Side-chain replacements in an antibody Fv against an Akkermansiaceae protein

The starting design is an antibody Fv modelled against a largely helical surface of a verruc plancto-restricted protein from Akkermansiaceae. All structures are predicted, and every binding outcome is inferred from them rather than measured.

Target sequence: MEFANCFEDGVELACRKDPRFKADAYDFLRKAMDVATERYACSRSNKHLSAEELYIGCCAHALEEYGPLAKLVLQSWGVRSSEDVGCLVYNLIEVGIFGKQKGDSQDEFAGLPSMEKILDEPYCPEEQDGCRAQG

Starting design: VH: EVQLLESGGGLVQPGGSLRLSCAASGLTSLLYIDTWVRQAPGKGLEWVSGIDQFLGKTYYADSVKGRFTISRDNSKNTLYLQMNSLRAEDTAVYYCAKQSLLFLEFEYWGQGTLVTVSS VL: DIQMTQSPSSLSASVGDRVTITCRSSQGIKNNLAWYQQKPEKAPQSLIYATSKLKSGVPSRFSGSGSGTDFTLTISNLQPEDFATYYCQQGRDIPATFGGGTKVEIK

Predicted starting complex, target first:
Amino acid sequence: MEFANCFEDGVELACRKDPRFKADAYDFLRKAMDVATERYACSRSNKHLSAEELYIGCCAHALEEYGPLAKLVLQSWGVRSSEDVGCLVYNLIEVGIFGKQKGDSQDEFAGLPSMEKILDEPYCPEEQDGCRAQG
Amino acid sequence: EVQLLESGGGLVQPGGSLRLSCAASGLTSLLYIDTWVRQAPGKGLEWVSGIDQFLGKTYYADSVKGRFTISRDNSKNTLYLQMNSLRAEDTAVYYCAKQSLLFLEFEYWGQGTLVTVSS
Amino acid sequence: DIQMTQSPSSLSASVGDRVTITCRSSQGIKNNLAWYQQKPEKAPQSLIYATSKLKSGVPSRFSGSGSGTDFTLTISNLQPEDFATYYCQQGRDIPATFGGGTKVEIK
């Protein structure tokens, strides 16, 4: 059986099917979806997030949690791009954890602003003597 | 180097209309919400309206919904606020500001333009 | 909407003092809190974002702390240019909301 009954089992199955991503990436995605939902969807009757909304939520959550190390932390889990976020979402759809709405496509995560640029931009050219406070 | 310059404020009678403009320069990122924040004389800051360039969504405070319309002209890098059916309680200094999409703080502010609604 | 409550609404202090301003949100906002300084007849200026991160050019005598619903701005060694009104702002939800402000006056 390739369907899961709870999030933790779904993540385990997703990791077996797609070894690019660690379990930590999916835990991160779940928290990032909460951030995006609170920000963009909480007042809507339809709680569906667009790819753009989820992606900005991911970047904001990463910066909030990991600061200047956000890019490196996500990369350690296999997440380097908006397309990788899309892969995480669709891996969880495949195992039955997330639902898909009519008209949704994984391609919606293509062509979004560079994750590297977004995660580096707040800290670029800060002159601070060897200290990076976030990690 | 980022500059925001408001214009279009003035004296207007209740029920009248006014259009505010905010010309931006020095900022090329689309990771901001373009925002109007107002301050009545002697009072605090009140968020009025925002437009999210990345998502193309608009937001309004309940106190102005249906009367005010926010818009942008991307070719001029200019933000607008069309204010209709103005009331005395709309009297304020109106600031344009850039709100970060990532941290949601207001990173850049204009100098403000005064709108006075008085008979 | 998330309501922001600042206290005190005003305070008097002398140059050199340490002052503390508090801000409370009506629901959890994690670390999504910013602080602004506004001098008379001027636009607000960013001081702090993400609760404790100082904007470039802001003196280190300004510091922010807190999490969840309770937040604090501290000004150590108050200087003449620090007499101003301070606002907190939640950056958790859109639209953002501001506290009512705290006026810091010379004693």

The prefixes H: and L: mark the binder's heavy and light chains, and unprefixed residues belong to the target. Numbering is sequential along each chain.

The interface is mostly nonpolar. In CDR-H3, H:Leu102 and H:Phe103 cover Leu63, Ile118 and Pro122, while the H:Leu101 backbone hydrogen-bonds to Arg39. In CDR-H2, H:Phe54 rests on Glu52, Ile56 and Pro113. Salt bridges join H:Lys57 to Glu53 and L:Arg92 to Glu38. Each mutant is built on and compared with the best design so far, called the working design.

H:Phe54Leu/H:Lys57Gly/H:Leu104Pro/L:Arg92Glu is a predicted loss for binding. No reliable pose emerges, so the cause is uncertain. Both salt bridges lose their positive partner, and L:Glu92 could repel Glu38.

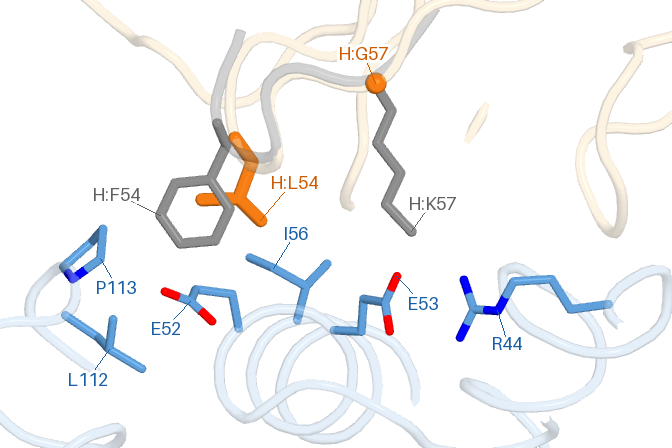
H:Phe54Leu/H:Lys57Gly laid onto the earlier pose near Glu53, Ile56 and Pro113, with old side chains gray, new ones orange and target residues blue. Dashes in these pictures mark polar contacts in a single prediction; some don't hold up in repeat predictions, and the text doesn't count them.

L:Lys53Arg/L:Arg92Phe reduces modelled target engagement. L:Lys53 in CDR-L2 has no stable contact to lose, whereas phenylalanine in CDR-L3 cannot keep the Glu38 salt bridge. That may contribute, but the mutant's placement is too uncertain to tell.

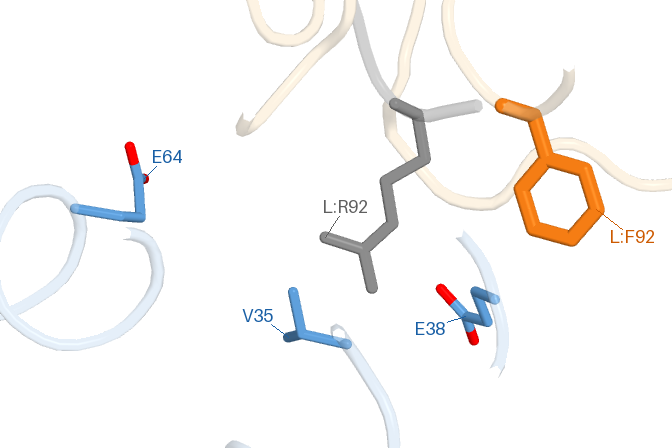
L:Arg92Phe with Val35, Glu38 and Glu64.

With H:Asp52Pro/H:Leu104Phe, predicted affinity falls. Beforehand, H:Leu104 lies against Arg39 and H:Asp52 has no lasting partner; afterwards, the complex cannot be placed reliably. Proline may distort CDR-H2, although the replacements are not separated here.

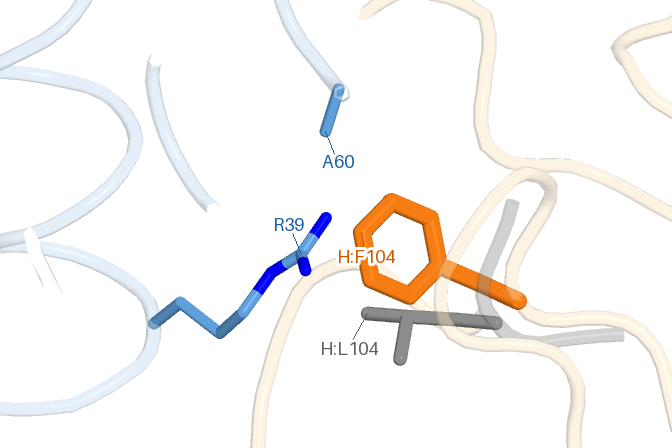
H:Leu104Phe laid onto the earlier pose, with Arg39 and Ala60.

H:Leu30Glu/H:Phe54Leu/H:Phe103Pro/L:Lys30Arg is predicted to underperform the working design. It removes the aromatic rings covering Ile56 and Pro113 and covering Leu63 and Pro122. Lost nonpolar packing is a plausible cause, but there is no dependable pose to confirm it.

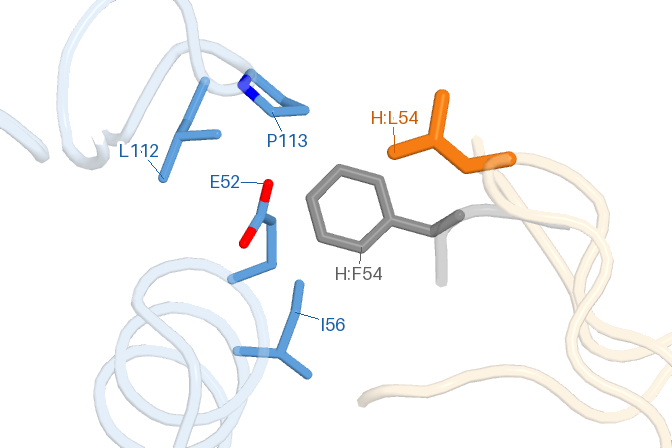
H:Phe54Leu laid onto the earlier pose, with Glu52, Ile56 and Pro113.

Computed binding after H:Tyr59Val/L:Lys30Arg is far better than that of the working design. In CDR-L1, L:Lys30 only grazes Val35 and Glu64, whereas arginine forms salt bridges with Glu38 and Glu64, probably helped by its broad guanidinium group. H:Val59 gives up the tyrosine's marginal contact with Tyr40. Elsewhere, H:Ser29 gains a hydrogen bond to Glu121, and contacts form with Arg132 and Ala133. Neither replacement is tested alone, and both are carried forward.

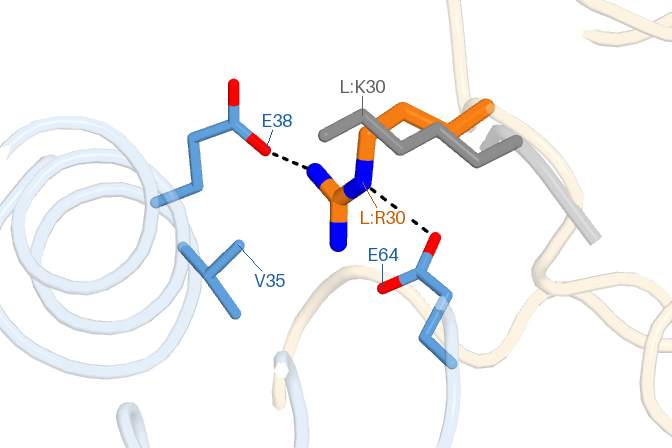
L:Lys30Arg with Val35, Glu38 and Glu64.

H:Ser29Arg/H:Glu107Asp appears strongly detrimental to predicted binding. In CDR-H1, arginine trades the serine's hydrogen bond to Glu121 for packing and a bond to that residue's backbone. The shorter H:Asp107 loses a salt bridge to Arg132, and other Arg132 contacts disappear as the pose shifts. Either replacement could be responsible.

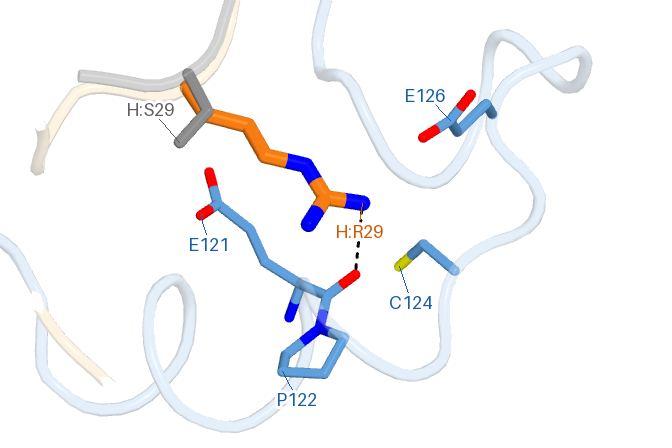
H:Ser29Arg with Glu121, Pro122, Cys124 and Glu126.

H:Leu101Tyr is a large predicted loss. The leucine touches Ile56 while its backbone bonds to Arg39, and the tyrosine mutant has no trustworthy pose. A bulky, polar-tipped ring probably fits this central site poorly.

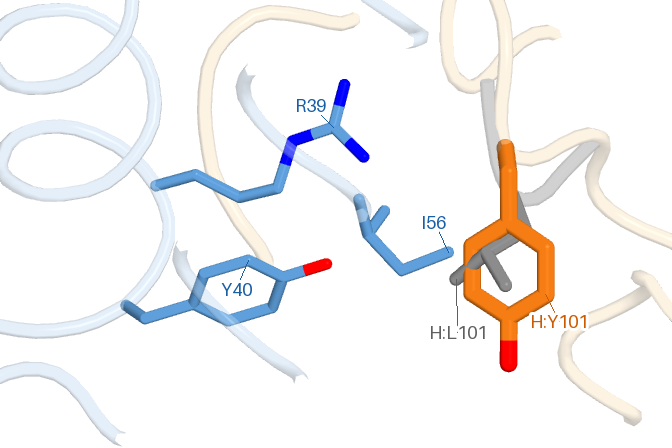
H:Leu101Tyr laid onto the earlier pose, with Arg39, Tyr40 and Ile56.

L:Pro95Phe improves modelled engagement and joins the working design. The CDR-L3 proline makes no persistent contact, but phenylalanine reaches Ser43. The pose shifts, bringing L:Asp93 against Arg39 and releasing CDR-H3 contacts with Arg132. Added surface or a freer loop backbone may outweigh those losses.

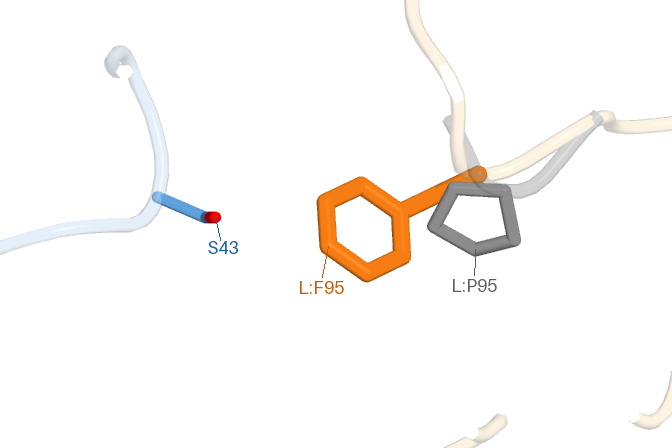
L:Pro95Phe with Ser43.

With H:Lys57Leu, predicted affinity is neither gained nor lost, and the lysine stays. Leucine rests on Tyr40, removing both the attraction to Glu53 and an unfavorable approach to Arg44. These effects may cancel, although contacts elsewhere also rearrange.

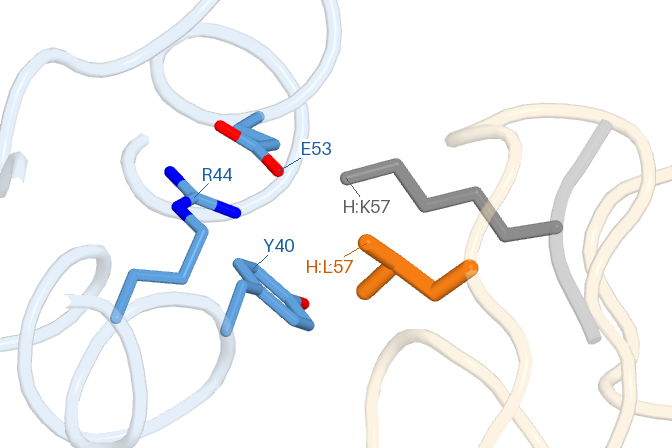
H:Lys57Leu with Tyr40, Arg44 and Glu53.

H:Leu104Phe alone is predicted to perform like the working design and is not kept. The ring retains Arg39 and adds Tyr40, but L:Ile94 loses its own Tyr40 contact and CDR-L1 rearranges around Glu64. The extra bulk seems only to redistribute packing.

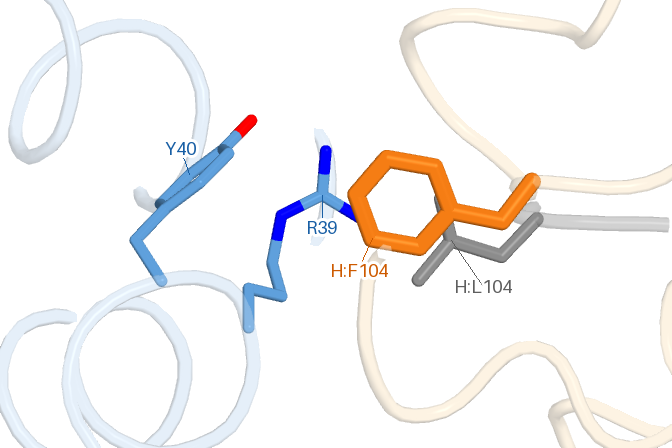
H:Leu104Phe with Arg39 and Tyr40.

Computed binding after H:Leu31Pro/H:Phe54Leu is far worse. H:Leu31 lies on Ile118 and Glu121, whereas proline touches Pro113 in a shifted pose. H:Leu54 preserves the Ile56 and Pro113 contacts, which makes the CDR-H1 proline the likelier cause.

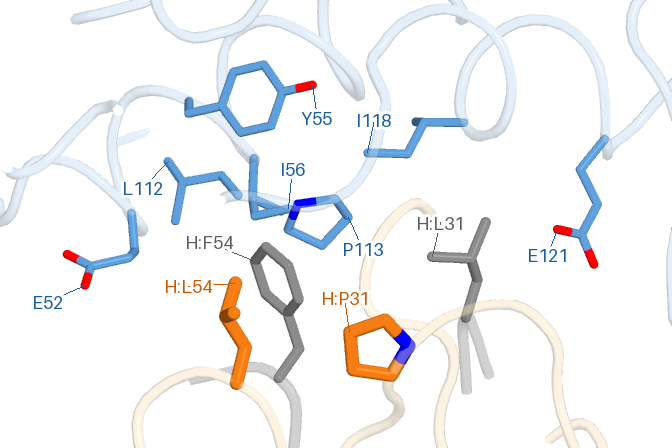
H:Leu31Pro/H:Phe54Leu with Ile56, Pro113, Ile118 and Glu121.

H:Leu102Phe appears detrimental to predicted binding. It keeps the backbone bond to Arg39 and the contacts with Cys59, Leu63 and Ile118, and adds Ile56 and Ala60. The contacts do not explain the loss, though the shifted pose suggests that the ring is accommodated at a cost.

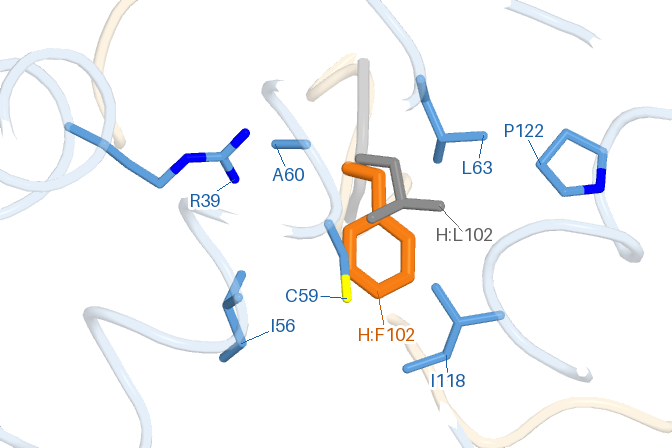
H:Leu102Phe with Arg39, Ile56, Cys59, Ala60, Leu63 and Ile118.

H:Phe54Leu/L:Arg92Leu is neutral in the predictions and is not adopted. H:Leu54 still covers Ile56 and Pro113. By this stage L:Arg92 only leans against Glu38, without a salt bridge, and leucine does the same, suggesting that the charge is dispensable in this setting.

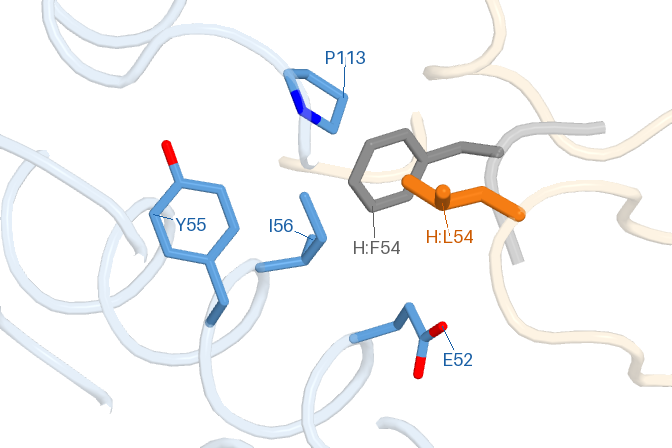
H:Phe54Leu with Glu52, Tyr55, Ile56 and Pro113.

H:Ser29Asn sharply reduces modelled engagement. The hydrogen bond to Glu121 disappears, asparagine finds no stable partner, and the pose moves. The small hydroxyl probably offers a geometry that the longer amide cannot match.

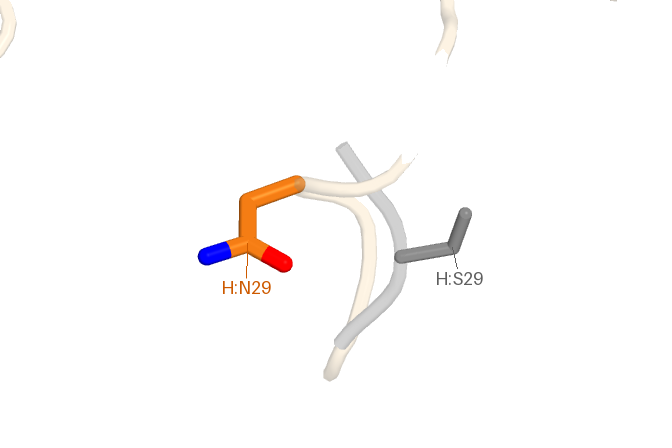
H:Ser29Asn, with the old binder laid onto the new pose and no target residue close enough to draw.

With H:Phe54Leu/H:Ser100His/L:Lys53Arg/L:Arg92Leu, predicted affinity rises, and all four replacements are carried forward. Two previously unengaged positions now reach the target: H:His100 in CDR-H3 hydrogen-bonds to Glu121, and L:Arg53 both bonds to and lies against Tyr123. H:Leu54 keeps Pro113 but not Ile56, L:Leu92 stays on Glu38, and H:Ser29 releases Glu121. Since the two leucines were neutral together, the new polar contacts are the likelier source of the gain.

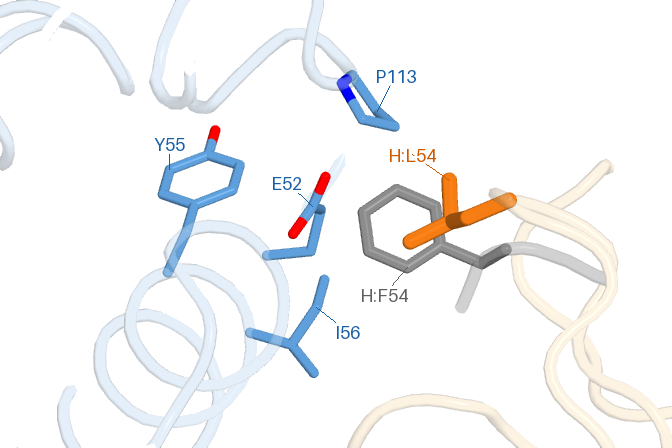
H:Phe54Leu with Glu52, Tyr55, Ile56 and Pro113.

The reversion L:Arg53Lys is predicted to perform like the working design, which keeps its arginine. Lysine loses the Tyr123 contacts at no evident cost. This points to H:His100 as a source of the preceding gain, although that replacement is never tested alone.

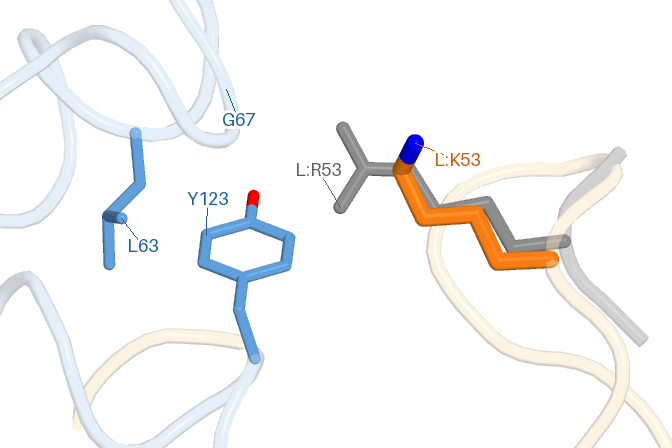
L:Arg53Lys with Leu63, Gly67 and Tyr123.

Computed binding after L:Asp93Asn is on par with that of the working design, and the aspartate stays. Asparagine keeps the Arg39 contact and adds Cys42, while L:Ile94 and L:Phe95 lose packing against Arg39 and Ala41, respectively. A negative charge seems unnecessary here.

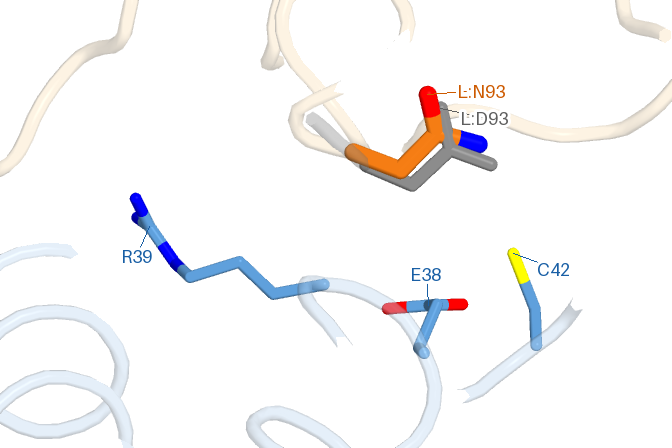
L:Asp93Asn with Glu38, Arg39 and Cys42.

The best design overall carries H:Phe54Leu/H:Tyr59Val/H:Ser100His/L:Lys30Arg/L:Lys53Arg/L:Arg92Leu/L:Pro95Phe. Its interface is modelled with confidence, and it is predicted to bind far better than the starting design.

Final design: VH: EVQLLESGGGLVQPGGSLRLSCAASGLTSLLYIDTWVRQAPGKGLEWVSGIDQLLGKTVYADSVKGRFTISRDNSKNTLYLQMNSLRAEDTAVYYCAKQHLLFLEFEYWGQGTLVTVSS VL: DIQMTQSPSSLSASVGDRVTITCRSSQGIRNNLAWYQQKPEKAPQSLIYATSRLKSGVPSRFSGSGSGTDFTLTISNLQPEDFATYYCQQGLDIFATFGGGTKVEIK

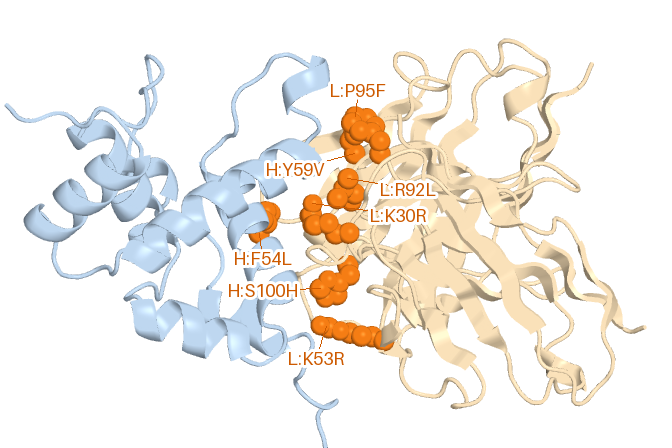
The whole final complex, with the target pale blue, the binder pale orange and side chains that differ from the start as orange spheres.

For this target, the predictions favor a nonpolar CDR-H3 core over Ile56, Cys59, Ala60, Leu63, Ile118 and Pro122, with backbone hydrogen bonds to Arg39. Leucine suits H:101 and H:102 better than the aromatics tried, with H:Phe103 and H:Leu31 extending the patch. Around this core, the favored designs give the target's glutamates polar partners: arginine at L:30 for Glu38 and Glu64, and a hydrogen-bonding side chain for Glu121, either H:Ser29 or H:His100. Phenylalanine at L:95 is favored beside the loop containing Ala41.

Positions H:54, H:57, H:104, L:53, L:92 and L:93 tolerate some variation in the improved designs. The predictions argue against enlarging H:Ser29 or the central leucines and, less certainly, against introducing proline into the heavy-chain loops, which fares poorly each time but is always accompanied by other replacements. Additional contacts alone do not ensure better predicted binding.